The target is a T6SS immunity protein Tdi1 C-terminal domain-containing protein from Planctomycetia: MEITLNDLTINPEGIDIDELLNDWAWAMPEPMRPVLLTALGDLFAQGESGAVYFIDVIEGDIRPVAEDGSTFEELLSDTEFVTDHLFPARVVELRDAGIELEANQVYSHQQPLVLGGSDELENYETSEVSVYISILGQIHEQVKDLPEGTVISDVEIEDIE

The starting design is a 63-residue minibinder: LTEEDKKLSLPERLFKYLYGPEPIHIKVMIPPEGMTEEEYFEYLLRRYYEYRGDRRDEKWRIR

Predicted starting complex, target first:
């Protein structure tokens, strides 16, 4: 079982990188642009300050991980960093379950966890990465201020073109 | 890093390294000495589940 960093990331060719994070602007501490897309649908983005952030689309948060691009590049060879942000064993588990990514796809939940879906393999599918990131940004924006324990019955999603 | 690579932006360098005509293949999931591949896989998978469970229990209140 030989896994490389390529198996844990998504080739950005053909993806509109400049528009990818439009639905996450509400969560940004500064303007930022994607620098690395992961197979599980999370991503890293670099802010105008040079800092690199991790965008956890399932949790709906954005956190800094490196002061600059050079530090981030070094972290991509750090076993603990890769384990804790790219989750290689989970990616292998999904592949072993027969869920294969096509070009520009990421692993996604059929029902988002934030809307009551489970993180079981049976609730996984694949989605086009731009659609996935946009939908989760819209959902998290709508639920971010709700009290803990609130029942969520409706969420408005704008069409993704 | 070559001198040409130093002129590239971060996303351009990562694209070249991972998806260019001569990509660099950084291997992951290499078991530490004394651990089998299966043992290491299960350990890393347990770490994933602990991460997902801990964060979800604190944030998700749906139903």
């Amino acid at each position: 079982m030989e896994i490389t960093l390529n198996d844990l990331t998504i080739n950005p060719e053909g993806i509109d990188i400049d528009e990818l994070l439009n639905d996450w602007a509400w969560a940004m501490p500064e303007p930022m642009r994607p620098v690395l897309l992961t197979a599980l649908g999370d991503l890293f983005a670099q802010g105008e300050s040079g800092a690199v952030y991790f965008i956890d689309v399932i949790e709906g948060d954005i956190r800094p991980v490196a002061e600059d691009g050079s530090t981030f590049e070094e972290l991509l060879s750090d076993t603990e960093f890769v384990t804790d942000h790219l989750f290689p064993a989970r990616v292998v588990e999904l592949r072993d379950a027969g869920i294969e990514l096509e070009a520009n796809q990421v692993y996604s939940h059929q029902q988002p966890l934030v809307l009551g879906g489970s993180d079981e393999l049976e609730n996984y599918e694949t989605s086009e990465v731009s659609v996935y990131i946009s939908i989760l940004g819209q959902i998290h924006e709508q639920v971010k201020d709700l009290p803990e324990g609130t029942v969520i019955s409706d969420v408005e999603i704008e069409d993704i073109e | 890093l070559t001198e040409e690579d130093k002129k590239l932006s971060l996303p351009e360098r990562l694209f070249k390294y991972l998806y260019g005509p001569e990509p660099i293949h950084i291997k992951v999931m290499i078991p530490p000495e004394g651990m089998t591949e299966e043992e290491y896989f299960e350990y890393l998978l347990r770490r994933y589940y602990e991460y997902r469970g801990d964060r979800r229990d604190e944030k998700w209140r749906i139903r």

The binder's second helix lies against target Pro12, Val35 and Phe72, and the following loop pairs its backbone with target Ile3 and Leu5. The third helix crosses target Phe87, Ala89 and Arg90 and meets an acidic stretch formed by target Asp56, Glu59 and Asp61. All structures and effects described here are computed, and none is measured. Each mutant is made from, and compared with, the working design, meaning the best binder so far.

The first mutant is Leu45→Phe, at a third-helix leucine that rests against target Ala89 and Glu93. It scores far below the working design. No reliable binding arrangement emerges, perhaps because a rigid ring cannot fit where the leucine sits.

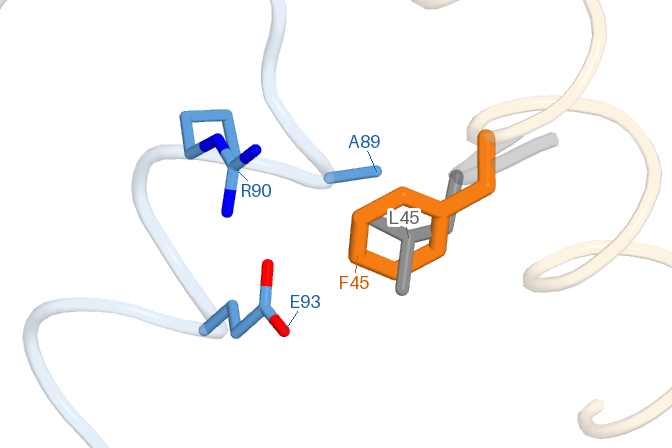
Leu45→Phe, with the old side chain in gray, the new one in orange, and target Ala89, Arg90 and Glu93 in blue. Dashes in these pictures mark polar contacts in a single prediction; only those that persist from model to model count as bonds in the text.

Tyr49→Lys replaces a third-helix hydrogen-bond partner of target Arg90 and Glu93, while Trp60→Arg replaces a tail residue touching target Val114 and His140. Predicted binding is about the same. Lys49 only grazes target Arg90, Arg60 brushes target Glu148, and binder Ile62 loses hydrophobic contacts, which suggests that the original interactions contribute little.

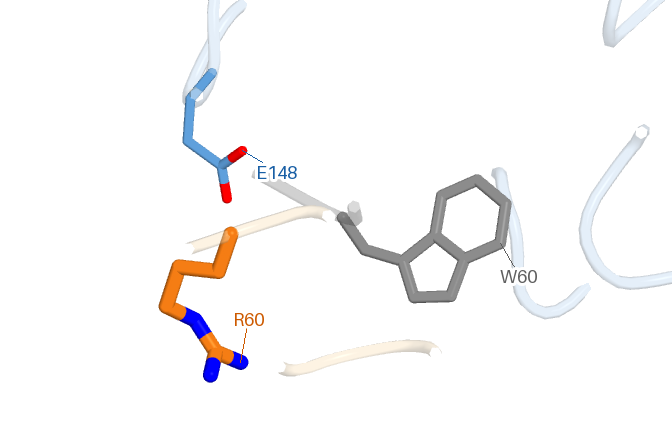
Trp60→Arg near target Glu148, with the old binder laid onto the new pose.

His25→Asn alters a loop residue in faint contact with target Thr4 and Asn6. The mutant scores level with the working design. Asparagine just reaches target Thr4, so there was probably little to lose.

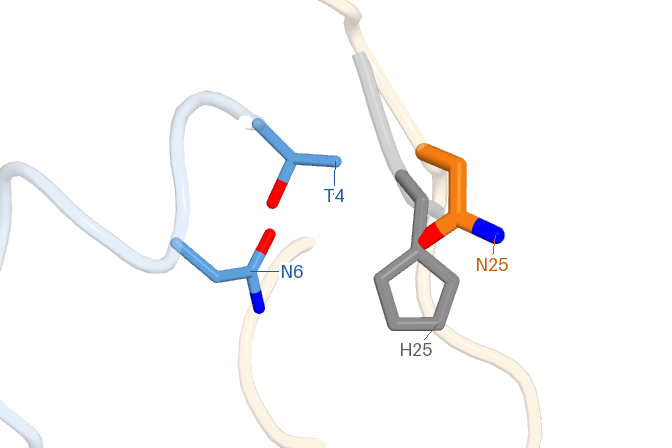
His25→Asn beside target Thr4 and Asn6.

In the third helix, Phe41→Asn removes a ring that covers target Met1, Ala89, Val92 and Glu93. This is predicted to weaken binding. Asparagine keeps only a light touch on target Ala89 and is likely too small and polar to cover this patch.

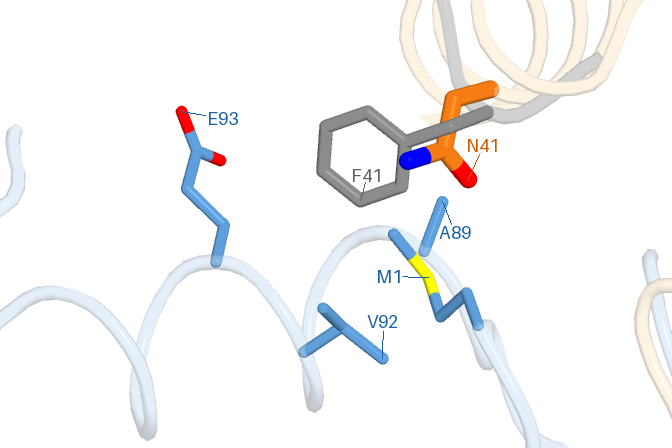
Phe41→Asn with target Met1, Ala89, Val92 and Glu93.

Tyr48→Trp comes with Arg56→Asn in the same helix. The tyrosine lies against target Phe87 and Arg90 and hydrogen-bonds to target Asp119 and Tyr124, whereas the arginine only skims the surface around target Glu59 and Asp119. The mutant is a poorer predicted binder and cannot be placed reliably. Tryptophan's bulk and missing hydroxyl are plausible causes, though neither mutation is isolated.

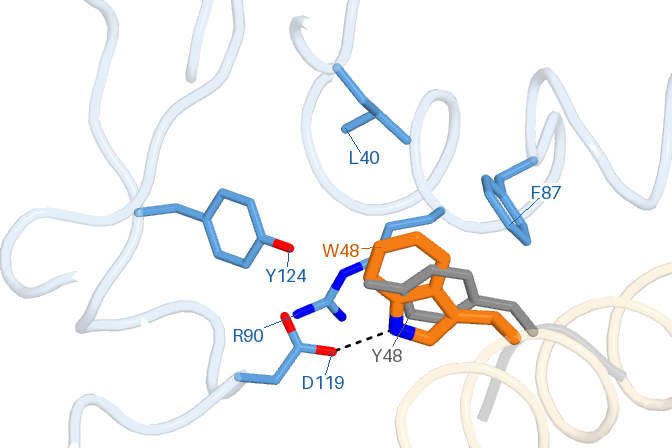
Tyr48→Trp among target Phe87, Arg90, Asp119 and Tyr124.

Met29→Gly removes a loop side chain touching target Met1, Pro88 and Ala89, and Trp60→Arg again replaces the ring near target Val114 and His140. The pair makes no clear difference. Gly29 scarcely meets the target, Arg60 leans on target Glu148, and binder Val28 gains contact with target Val82 and Pro88, possibly compensating for the methionine.

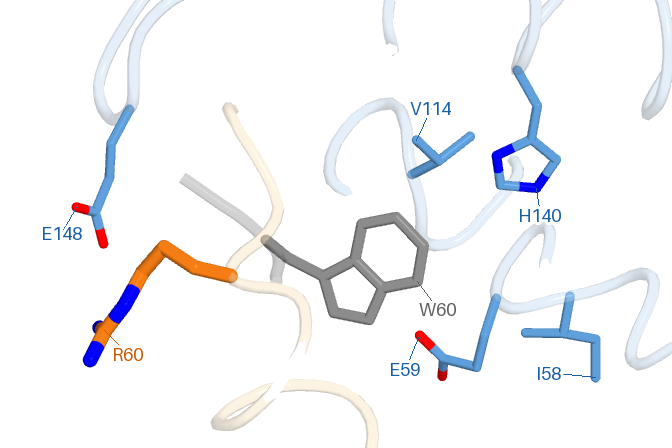
Trp60→Arg with target Val114, His140 and Glu148.

Tyr49→Lys alone revisits the hydrogen bonds to target Arg90 and Glu93. Predicted binding holds steady. The bonds disappear and lysine sits near the like-charged target Arg90, so the tyrosine appears dispensable.

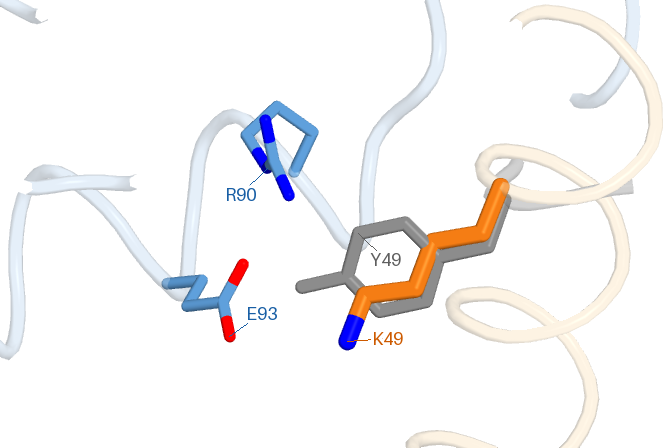
Tyr49→Lys beside target Arg90 and Glu93.

Tyr49→Leu changes that tyrosine together with Arg52→Gln, a helical turn away, where the arginine touches target Ile58 and Asp119 and forms a salt bridge with target Glu59. The mutant is a far poorer predicted binder, with no dependable placement. Since position 49 accepted lysine, losing the arginine's charge is the likelier cause, but leucine could also be responsible.

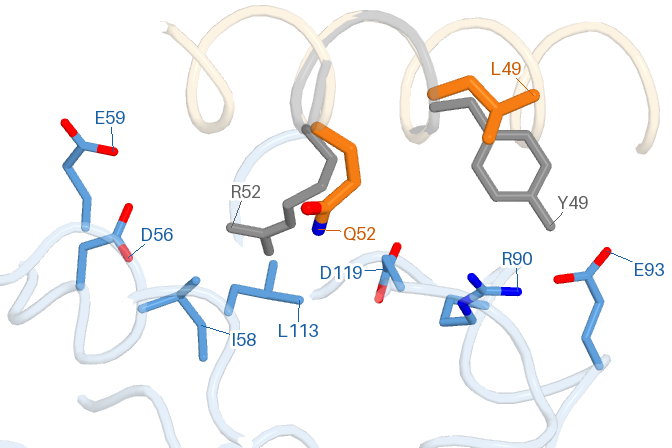
Arg52→Gln and Tyr49→Leu with target Ile58, Glu59, Arg90, Glu93 and Asp119.

Tyr48→Phe deletes the hydroxyl that bonds to target Asp119 and Tyr124. Alongside it, Arg61→Glu alters a tail contact with target Gly149, and Ile62→Pro one with target Val114, Leu115, Gly116 and Ile152. Together they are predicted to weaken binding greatly, and the complex becomes uncertain. The lost hydrogen bonds may matter, as may adding negative charge near an acidic target or constraining the tail.

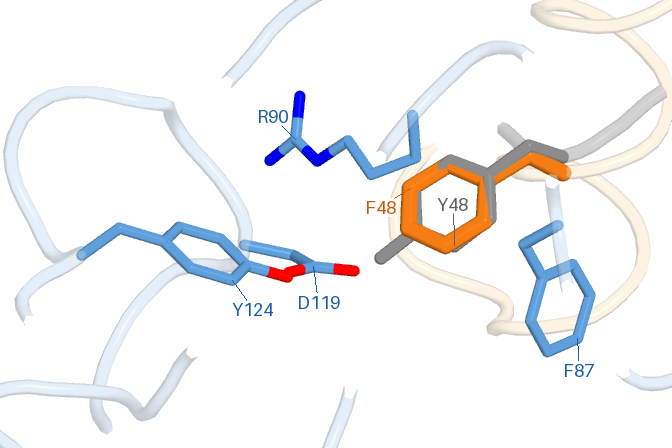
Tyr48→Phe among target Phe87, Arg90, Asp119 and Tyr124.

Leu18→Tyr changes a second-helix residue that touches target Leu5 and bonds through its backbone to target Asn6. Its companion, Tyr51→Arg, changes a third-helix residue that bonds to target Asp56 and rests on target Phe87. The mutant scores about the same. Tyr18 preserves the leucine's contacts, while Arg51 stays on target Phe87 and forms a salt bridge with target Asp84, perhaps offsetting the lost bond and its closeness to target Arg63.

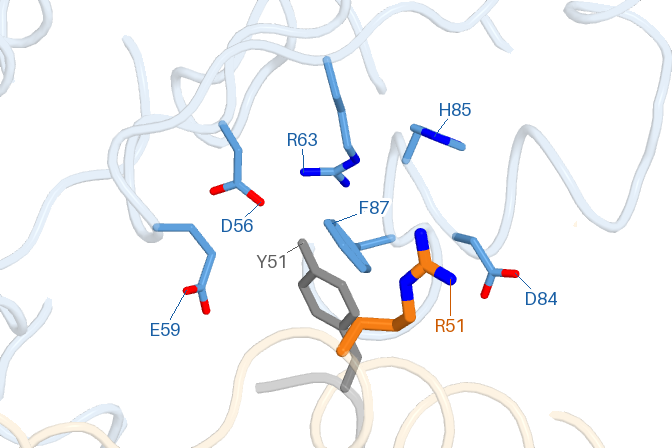
Tyr51→Arg with target Asp56, Arg63, Asp84 and Phe87.

Ile24→Thr affects a loop residue that just reaches target Asn6. Predicted binding is essentially unchanged. Threonine makes the same marginal contact, as might be expected at the rim of the interface.

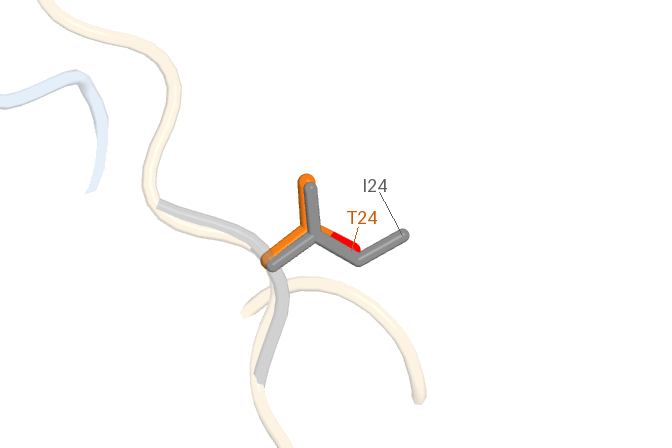
Ile24→Thr, with no target residue close enough to be drawn.

Leu18→Ala shortens the side chain lying on target Leu5. It scores below the working design and yields no trustworthy complex. With tyrosine tolerated earlier, the position seems to need hydrophobic bulk more than leucine's exact shape.

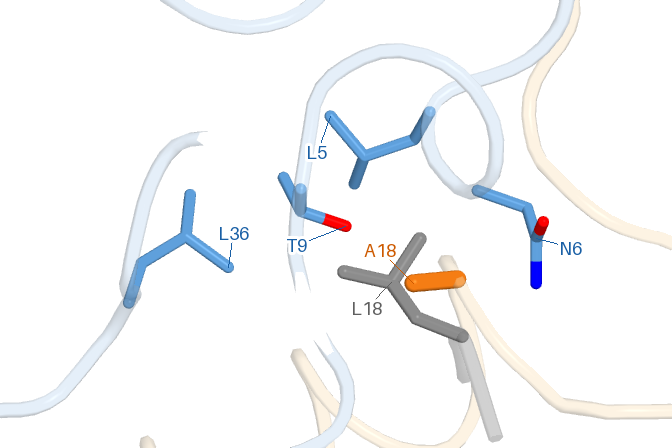
Leu18→Ala near target Leu5, Asn6, Thr9 and Leu36.

Ile26→Gln changes a loop residue that both touches target Leu5 and pairs with its backbone. The mutant is a better predicted binder and becomes the working design. Glutamine retains both interactions and adds a hydrogen bond to the backbone of target Leu76. Isoleucine's side chain cannot make that bond, which probably explains the gain.

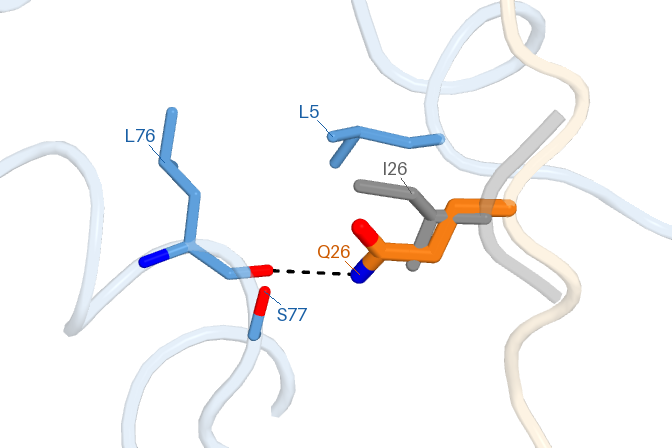
Ile26→Gln with target Leu5, Leu76 and Ser77.

Pro23→Leu, Arg47→His and Tyr48→Ile come together. The loop proline grazes target Asn6, the helical arginine forms salt bridges with target Glu80 and Asp84, and the tyrosine bonds to target Asp119 and Tyr124. This mutant scores far below the working design, and its position on the target is unresolved. Losing polar interactions at adjacent helix positions is a likely cause, though the effects cannot be separated.

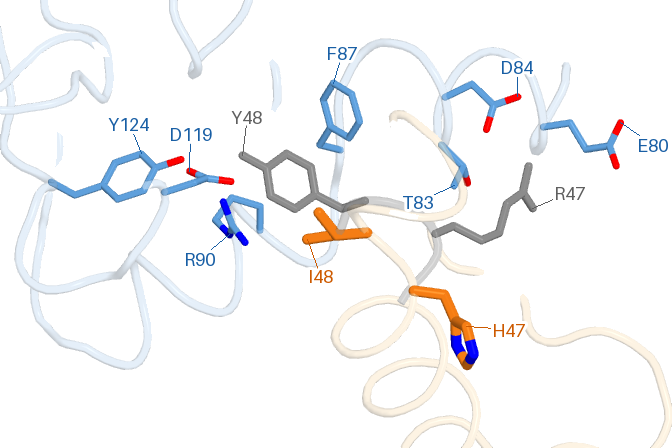
Tyr48→Ile and Arg47→His with target Glu80, Asp84, Phe87, Asp119 and Tyr124.

Ile24→Ala trims the loop residue near target Asn6, and Gly53→Arg adds a side chain at a third-helix position with no lasting target contact. The pair is predicted to strengthen binding, and both are carried forward. Neither new residue engages the target consistently, while binder Trp60 gains contact with target Glu148 and binder Leu10 leaves target Phe72. The contacts do not explain the gain, although replacing glycine may steady the helix.

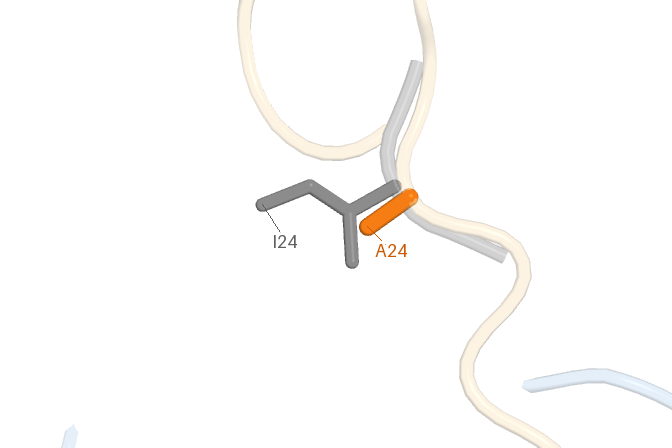
Ile24→Ala, with no target residue near enough to be shown.

Tyr17→Arg replaces a second-helix residue brushing target Leu5, Lys27→Pro a loop residue salt-bridged to target Glu2, and Trp60→Phe the tail residue now on target Glu148. The mutant scores above the working design and replaces it. Arg17 hydrogen-bonds to target Ser77 and the backbone of target Glu73, Pro27 rests against target Glu2, and Phe60 has no stable partner. Binder His25 also bonds to target Glu2, and binder Val28 reaches target Val82 and Pro88. The new bonds and a stiffer loop could both contribute.

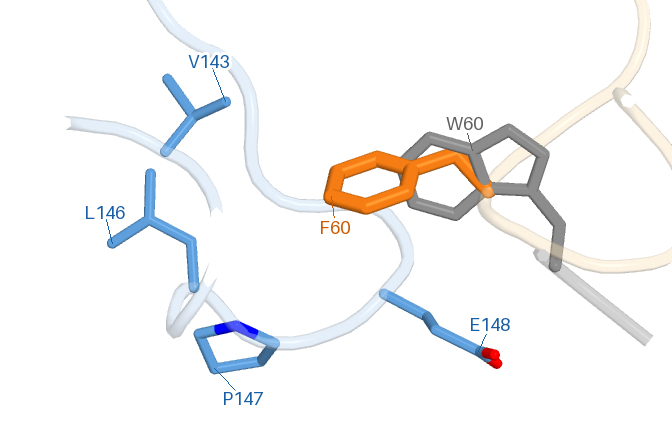
Trp60→Phe with target Val143, Leu146, Pro147 and Glu148.

Phe41→Tyr adds a hydroxyl to the ring covering target Ala89, Val92 and Glu93. Predicted binding hardly moves, so phenylalanine stays. Tyrosine still covers target Ala89 and Val92, apparently preserving the packing that asparagine could not supply.

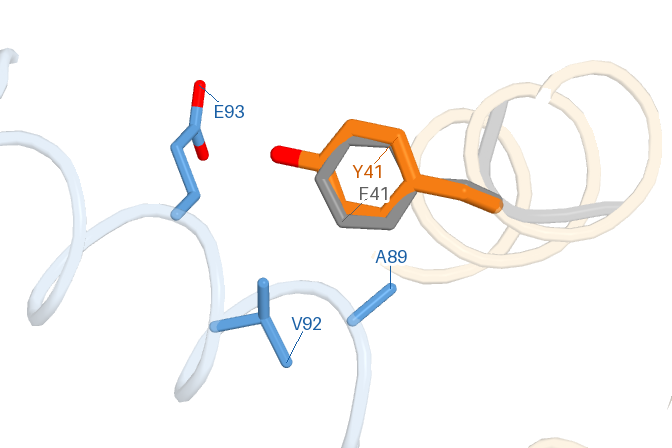
Phe41→Tyr against target Ala89, Val92 and Glu93.

Leu1→Phe, Phe15→Asn and Tyr51→Phe span the binder. The terminal leucine grazes target Glu73, the second-helix phenylalanine lies on target Pro12 and Glu13, and the tyrosine, on target Phe87, now bonds to target Asp56 and Arg63. The result is a poorer predicted binder. Phe1 finds no consistent contact, Asn15 keeps only target Pro12, and Phe51 keeps only target Phe87. Reduced packing and lost hydrogen bonds, including some from binder Tyr19 and His25, may share the blame.

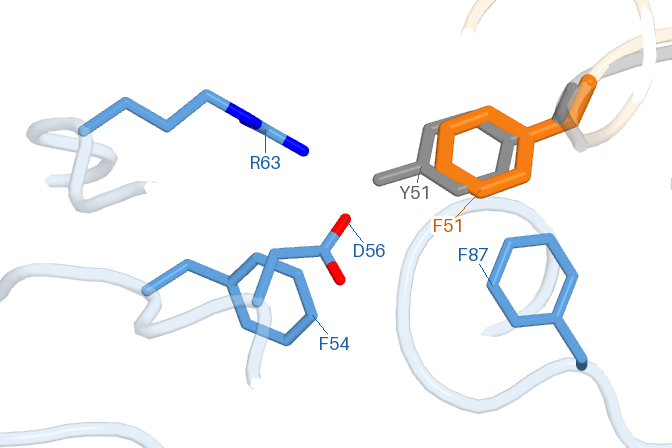
Tyr51→Phe among target Phe54, Asp56, Arg63 and Phe87.

The best design carries Tyr17→Arg, Ile24→Ala, Ile26→Gln, Lys27→Pro, Gly53→Arg and Trp60→Phe. It scores far above the start and has a confidently predicted interface.

Its sequence is: LTEEDKKLSLPERLFKRLYGPEPAHQPVMIPPEGMTEEEYFEYLLRRYYEYRRDRRDEKFRIR

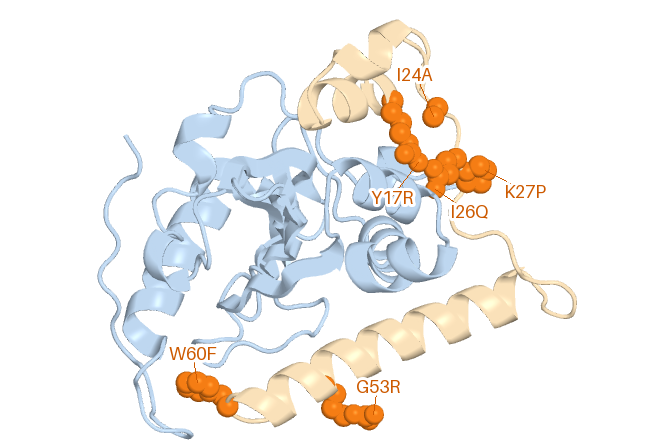
The final complex, with the target in pale blue, the binder in pale orange and side chains that differ from the start as orange spheres.

The predictions favor a binder that combines fitted hydrophobic side chains with well-placed polar ones. Binder position 18 suits a large side chain against target Leu5, position 41 an aromatic ring over target Ala89 and Val92, and position 45 leucine. In the loop, they favor backbone pairing with target Ile3 and Leu5, with binder Gln26 reaching the backbone of target Leu76. Binder Arg17 and Pro27 add contacts, but they, like Ala24, Arg53 and Phe60, are supported only in combination.

Along the third helix, the predictions favor keeping binder Tyr48 bonded to target Asp119 and Tyr124, Arg47 and Arg52 facing the target's acidic residues, and a side chain capable of polar bonding at position 51. These preferences are inferred from combined mutations, with Tyr48 the most consistent: every mutant that replaced it scored lower. Binder positions 24, 25, 29 and 60 appear more forgiving, and position 49 accepts lysine. The changes to avoid are alanine at 18, a small polar residue at 41, a bulky ring at 45, and combinations that strip the polar contacts from positions 47, 48 and 52.